Tuning a nanobody against a Clostridium SIS domain

The surface this nanobody covers, on a SIS domain-containing protein from Clostridium, combines an exposed stretch of β-strand with neighboring loops and helices. It offers backbone groups for hydrogen bonding, hydrophobic patches and several positive charges. All structures and outcomes here come from computation, and none has been checked in the lab.

Target sequence: MEIMKERDFYDVFELVEKADKNYVYGSGAVQKNAAKDLKRSMIFGNKLIYVIEGREETNIILDALSSKDIFFLLSLSGNNLFMNEFAQKLKEKDVKIISITQVGNNELASISDISLQFYTHPISVGENKTKLYSTTQFFLINQILLLKYLEYR

Starting nanobody: QVQLAESGGGLVQAGGSLRLSCAASGRIGSTDPMGWFRQAPGKERDFVAGIEWEGGTTYYADSVKGRFTITRDNYKNTLYLQMDSLKPEDTAVYYCKGNFDYPSDNLHLEVWGQGTLVTVSS

Structure prediction before any mutation:
Amino acid sequence: MEIMKERDFYDVFELVEKADKNYVYGSGAVQKNAAKDLKRSMIFGNKLIYVIEGREETNIILDALSSKDIFFLLSLSGNNLFMNEFAQKLKEKDVKIISITQVGNNELASISDISLQFYTHPISVGENKTKLYSTTQFFLINQILLLKYLEYR
Amino acid sequence: QVQLAESGGGLVQAGGSLRLSCAASGRIGSTDPMGWFRQAPGKERDFVAGIEWEGGTTYYADSVKGRFTITRDNYKNTLYLQMDSLKPEDTAVYYCKGNFDYPSDNLHLEVWGQGTLVTVSS
Repeated sequence: MEIMKERDFYDVFELVEKADKNYVYGSGAVQKNAAKDLKRSMIFGNKLIYVIEGREETNIILDALSSKDIFFLLSLSGNNLFMNEFAQKLKEKDVKIISITQVGNNELASISDISLQFYTHPISVGENKTKLYSTTQFFLINQILLLKYLEYR
Repeated sequence: QVQLAESGGGLVQAGGSLRLSCAASGRIGSTDPMGWFRQAPGKERDFVAGIEWEGGTTYYADSVKGRFTITRDNYKNTLYLQMDSLKPEDTAVYYCKGNFDYPSDNLHLEVWGQGTLVTVSS
């Protein structure tokens, strides 16, 4: 998180301000909560972000999207199959993508215009076949984005 | 703790069929995609098929499209892989993988089963 606190985020905020509409979608239950948290936080900065809740809504919204829109995509691994198919469709429409994932090489980061990454160290639980990840970092990044945005505007 | 247990593997002749099962037990959180992976001797573990918890959208590796069918039984918390038109190159240990979210705790679990061997003879 210290690396994210040092980042100036001008590239992110230039896209956010230039866009007609800002959207956010999360791949899993935690990421969906973080997407709602981003919307709620950015209202405090007078910036509306539209949360896309369900997978069927992603198909519906694609018809209305254009190169003037941007999408925040939240995925822990960055390798969720549905998320990455959606991201490819966004790319085909020249929609700008800002991804938030764990640190590492992942497909979502590689196709994103801006890739924000956080560190989460998995803990092996029981047998070596179960890994436990903290996902609190999504909410910490949301707070950093809000505070930096308030400084930017 | 969540555990995954695979079953249904065995020896089958080329052209035959098998159905694999993966039973999930323990404290089941909100689920993300569940799926099947396989590992042939000396190879890396490869994706085979996945199914989304919400909406039921299915995904298949190109090598199994049209031959394999993934389904789930939400009442039994069981994932199935129906494998038809089996080929010798389908020989592998098949693993079930689950992704379980606990949003009240801000935790994510990645869980694998122990694997079940499928051998396809020519």

Residues are numbered sequentially along each chain, without an antibody numbering scheme. At the outset, the binder's CDR3 runs along target residues T130 to T136 and also reaches A29 and V30, while CDR2 meets the target's R55, L81, F82 and E85. Each variant is made from, and compared with, the best design so far, called the incumbent.

1. What does V111H do at the end of CDR3? Prediction: computed binding goes down sharply. The original valine only grazes the target's T130, and with histidine the model cannot place the binder reliably. So light a contact does little to explain the drop. The starting design remains the incumbent.

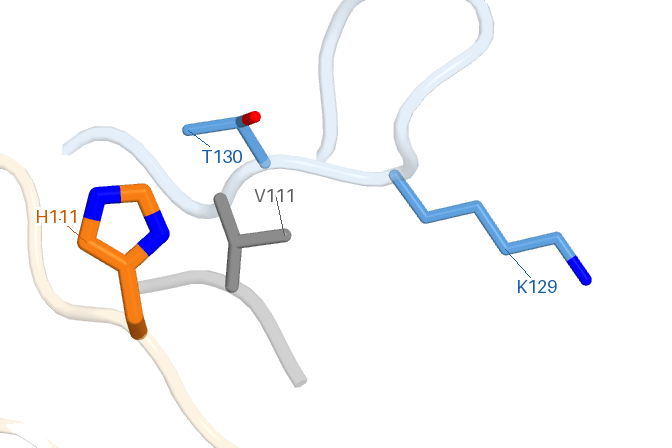
V111H near the target's K129 and T130, with the old side chain in gray, the new one in orange and target residues in blue. Here and below, any dashes link polar atoms that lie close in one sampled model; the description keeps to bonds found in a majority of the models.

2. How does D101L/N106Y fare in CDR3? Prediction: it is a far poorer predicted binder, with no dependable docking position. Binder D101 normally hydrogen-bonds to the backbone of target A29 and rests against A29 and V30, while binder N106 hydrogen-bonds to target T135 and T136. Leucine cannot make aspartate's side-chain bond, and tyrosine may crowd its site, but either mutation could be responsible.

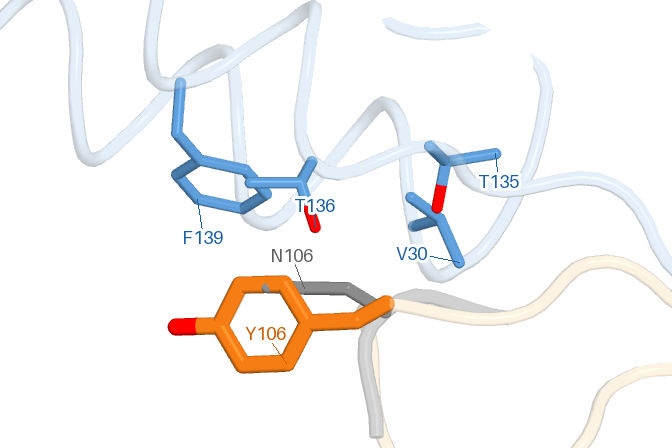
N106Y beside the target's V30, T135, T136 and F139.

3. What happens with T31I in CDR1? Prediction: computed binding goes up, and this variant becomes the incumbent. Neither threonine nor isoleucine keeps a consistent contact with the target, so the interface offers no direct explanation. The more hydrophobic side chain may help settle the binder's own loops.

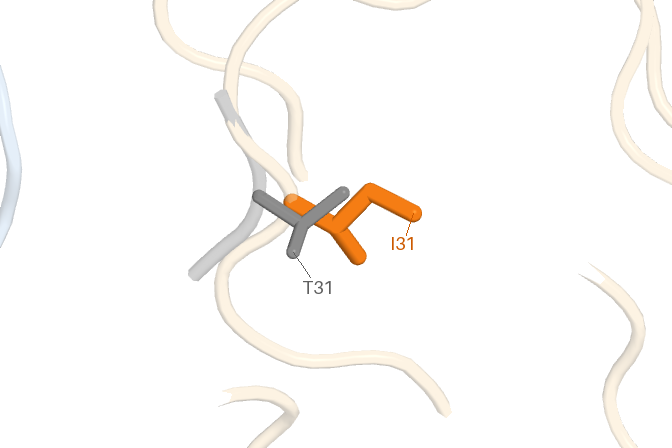
T31I, with no target residue close enough to be drawn.

4. What comes of E110D, which shortens an acidic CDR3 side chain? Prediction: a large fall in computed binding. Binder E110 pairs its backbone with that of target K131, and the aspartate variant finds no convincing placement. The charge is the same, but aspartate generally suits extended strands less well than glutamate, which may unsettle this pairing.

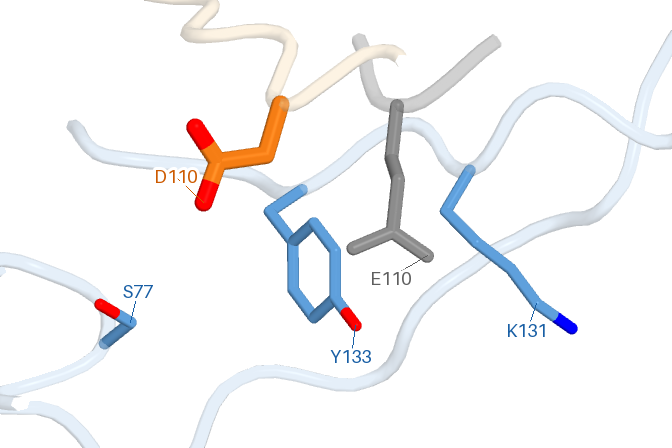
E110D with the target's S77, K131 and Y133.

5. What does V111H do with T31I in place? Prediction: the variant is a better predicted binder and takes over as incumbent. In this background valine rests against target T130, and histidine turns that contact into a hydrogen bond, a sensible match for a hydroxyl-bearing residue. Since the same mutation fared badly in variant 1, its value seems to depend on the rest of the binder, perhaps on how CDR3 is seated.

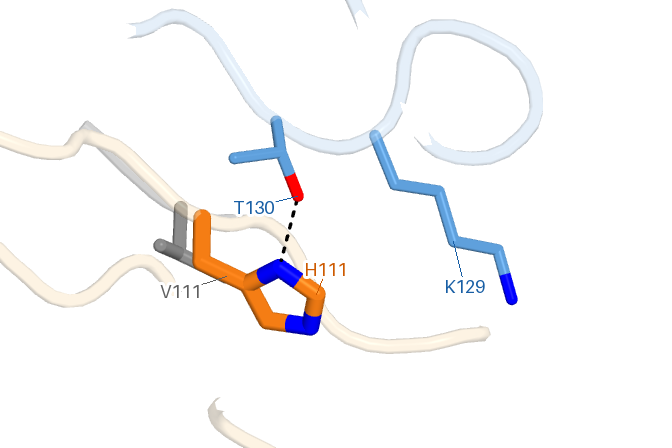
V111H in the T31I background, next to the target's K129 and T130.

6. Where does Y59F/L107A, spanning CDR2 and CDR3, lead? Prediction: computed binding drops steeply, and the binder's placement becomes uncertain. In the incumbent, Y59 leans on target L81, and L107 brushes target V30, Y133, S134 and T135. One mutation removes a hydroxyl and the other most of a hydrophobic side chain. Either might support loop shape, but their effects cannot be separated.

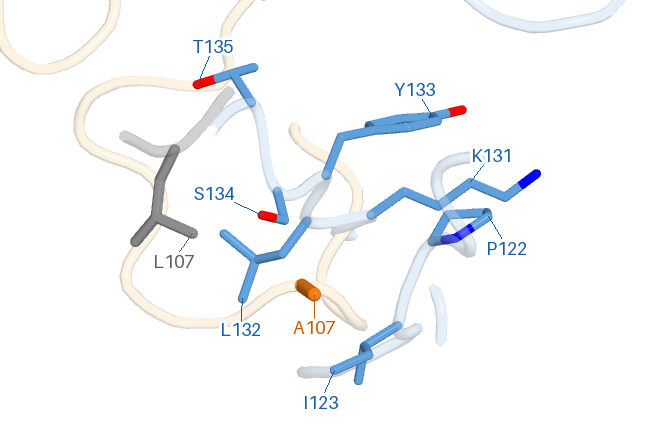
L107A laid onto the earlier design's pose, with target residues P122, I123 and K131 through T135.

7. How about T57I in CDR2? Prediction: essentially no change in computed binding, so the incumbent stays. Threonine sits at the fringe of target R55, whereas isoleucine settles against target F82. The new hydrophobic contact is chemically reasonable, yet brings no clear net benefit.

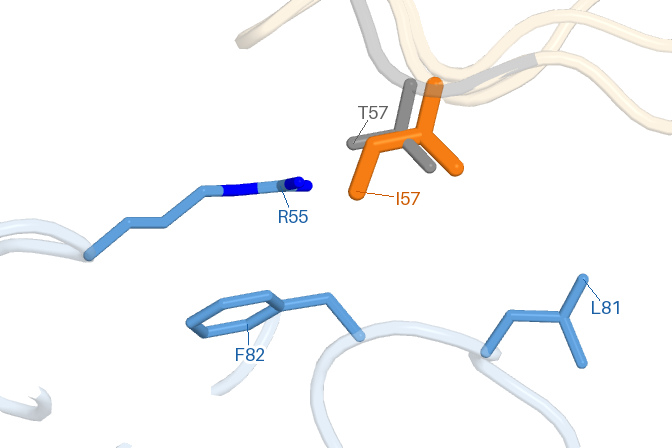
T57I near the target's R55, L81 and F82.

8. What is the effect of H108I, in the middle of CDR3's run along the strand? Prediction: a much poorer predicted binder, which the model cannot dock with confidence. Binder H108 lies against target L76 and Y133 and shares a backbone hydrogen bond with Y133. Its flat ring probably fits beside the tyrosine in a way that a branched aliphatic side chain cannot.

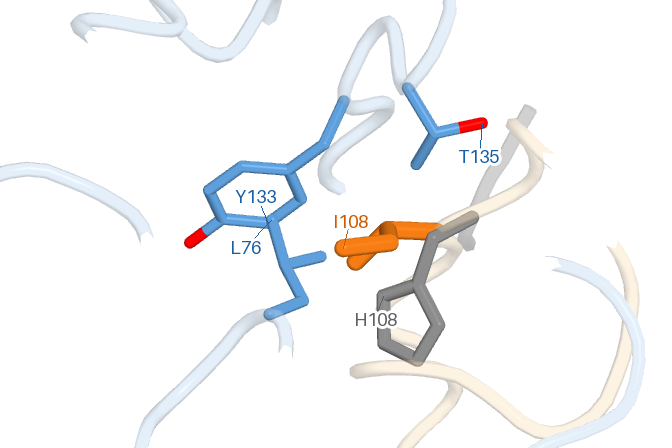
H108I laid onto the earlier design's pose, beside the target's L76, Y133 and T135.

9. What follows from P33S/L109V, in CDR1 and CDR3? Prediction: computed binding rises substantially, making this the new incumbent. Position 33 has no lasting target contact before or after. At 109, leucine touches target T130 and L132, while valine keeps only L132. The gains appear in CDR2, where E52 now nestles against target N80 and L81, and E54 hydrogen-bonds to the backbone of target R55. Removing proline may let the neighboring loop adjust, and valine suits a strand, but neither mutation can be credited alone.

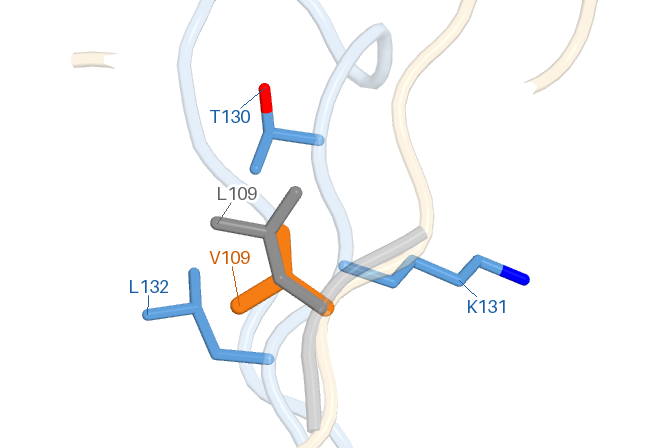
L109V with the target's T130, K131 and L132.

10. What does E54Q, which neutralizes a CDR2 charge, bring? Prediction: the variant is a poorer predicted binder. Binder E54 forms salt bridges with target K32 and R55, along with packing and hydrogen bonds at R55. Glutamine retains only a hydrogen bond from its backbone to R55. Because the two side chains are nearly the same size, the negative charge is probably what matters.

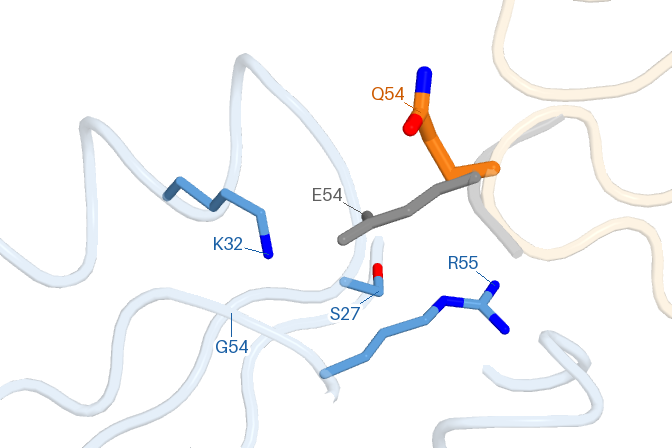
E54Q among the target's S27, K32, G54 and R55.

11. How does L107I compare in CDR3? Prediction: computed binding holds about level, and the incumbent is kept. Leucine skims target V30 and L132 through T135, while isoleucine makes firmer contact with L132. Elsewhere, binder Q114 loses its hydrogen bond to target K129. These changes may offset each other, and either hydrophobic isomer seems acceptable here.

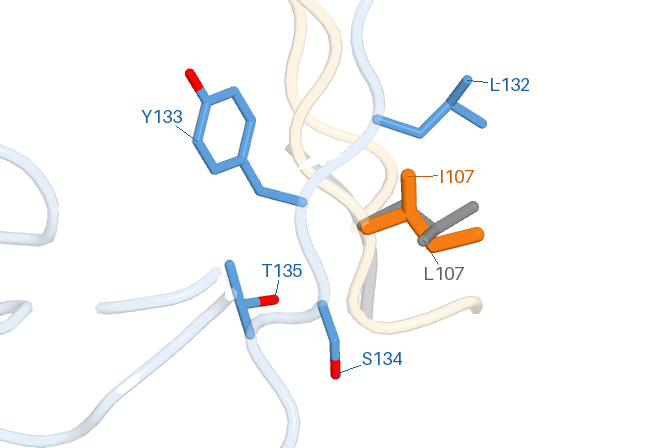
L107I alongside the target's L132, Y133, S134 and T135.

12. What happens when D101E/E110D swaps two CDR3 acids? Prediction: computed binding goes down by a wide margin. Binder E101 keeps the hydrogen bond to target A29 and extends its packing from V30 to G28 and A29. Binder D110 still pairs with the backbone of target K131 but loses glutamate's contact with Y133. In CDR2, E52 leaves target N80 and L81, and E54's backbone bond to R55 disappears. Variant 4 makes E110D a suspect, although D101E may contribute.

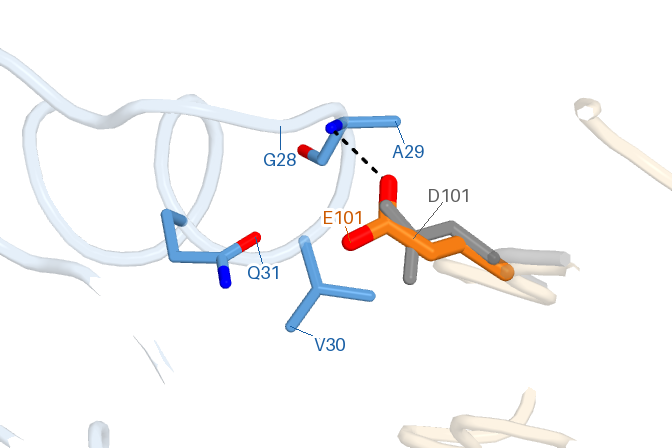
D101E against the target's G28, A29, V30 and Q31.

13. What about T58P/D101T, in CDR2 and CDR3? Prediction: this is a far poorer predicted binder. Position 58 goes from no regular contact to a glancing one with target R55. Threonine at 101 loses the hydrogen bond to target A29 and only skirts A29 and V30. Binder E52 also gives up its packing against target N80 and L81 and its hydrogen bond to the L81 backbone. Proline may distort CDR2, and threonine may lack reach, though the blame cannot be divided.

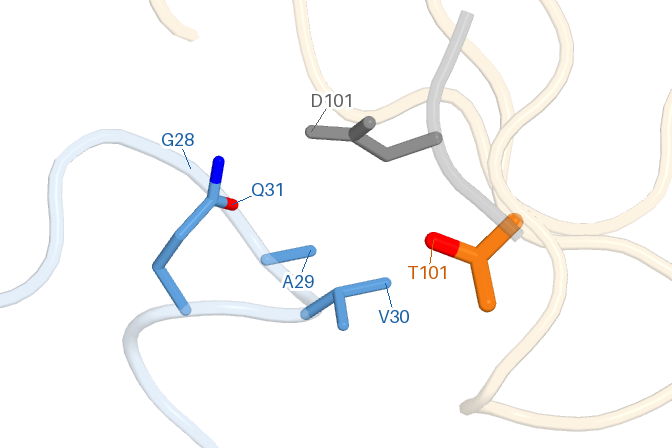
D101T near the target's G28, A29, V30 and Q31.

14. How does N106K/V109E, which puts opposite charges into CDR3, perform? Prediction: computed binding falls heavily, and the binder shifts position. In the incumbent, N106 hydrogen-bonds through its backbone to target T135 and lies against T136 and F139, while V109 covers target L132. Neither replacement holds a contact. Binder E110 also loses its packing with target Y133, and framework residues W112 and Q114 lose contacts with target K129. Charges probably suit these uncharged patches poorly.

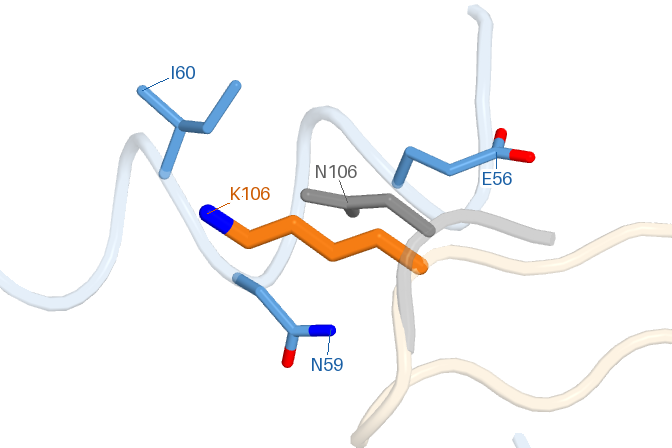
N106K with the old binder laid onto the new pose, and the target's E56, N59 and I60 drawn.

15. What does N106L/V109A do at the same positions? Prediction: computed binding goes down, though less severely. Leucine at 106 preserves the backbone bonds to target T135 and the packing against T136 and F139. Alanine at 109 makes only faint contact with target T130, K131 and L132, and binder W112 no longer rests against target K129. The smaller side chain at 109 is the likelier cause, although it is not tested alone.

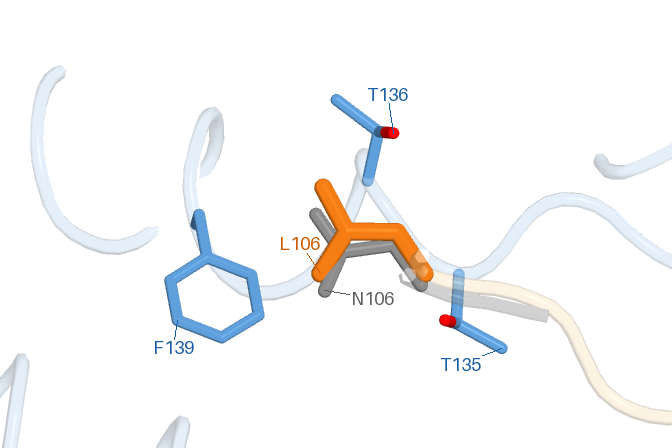
N106L beside the target's T135, T136 and F139.

The best design overall is variant 9, which carries T31I/P33S/L109V/V111H. Its predicted binding is greatly improved over the start, and its interface is modelled with confidence.

Final nanobody: QVQLAESGGGLVQAGGSLRLSCAASGRIGSIDSMGWFRQAPGKERDFVAGIEWEGGTTYYADSVKGRFTITRDNYKNTLYLQMDSLKPEDTAVYYCKGNFDYPSDNLHVEHWGQGTLVTVSS

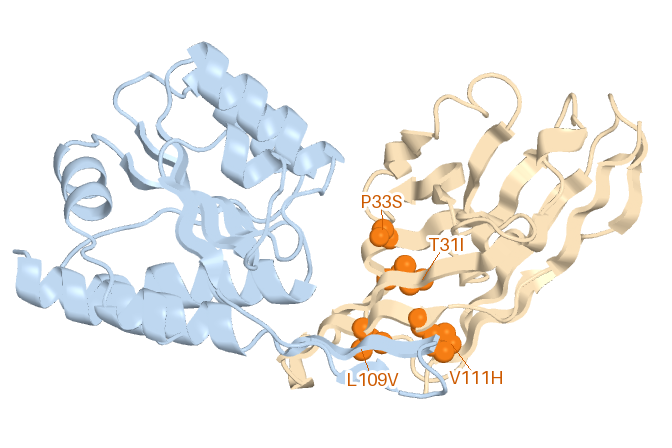
The final complex, with the target in pale blue, the binder in pale orange and side chains that differ from the start as orange spheres.

So what does this target want? The predictions favor a binder that pairs its backbone along the exposed strand, with binder N106, H108, E110 and W112 meeting target T135, Y133, K131 and K129, respectively. Along that run, they favor a compact, uncharged side chain at 106, leucine or isoleucine at 107, histidine's ring at 108, valine at 109 against target L132, and glutamate's length at 110. Histidine at 111 can hydrogen-bond to target T130, but helps only in the background containing T31I.

Away from the strand, the favored design places acidic E52 and E54 against target R55, with E54 also reaching K32, and rests Y59 on target L81. Binder D101 and P103 cover the target's A29 and V30, with the aspartate bonding to the A29 backbone. Isoleucine at 31 and, less certainly, serine at 33 appear to help without touching the target.

The models argue against neutralizing E54, shortening E110 or putting isoleucine at 108. With less certainty, since these mutations come in pairs, they also disfavor replacing D101, proline at 58, a bulky or charged residue at 106, and a tiny or charged one at 109.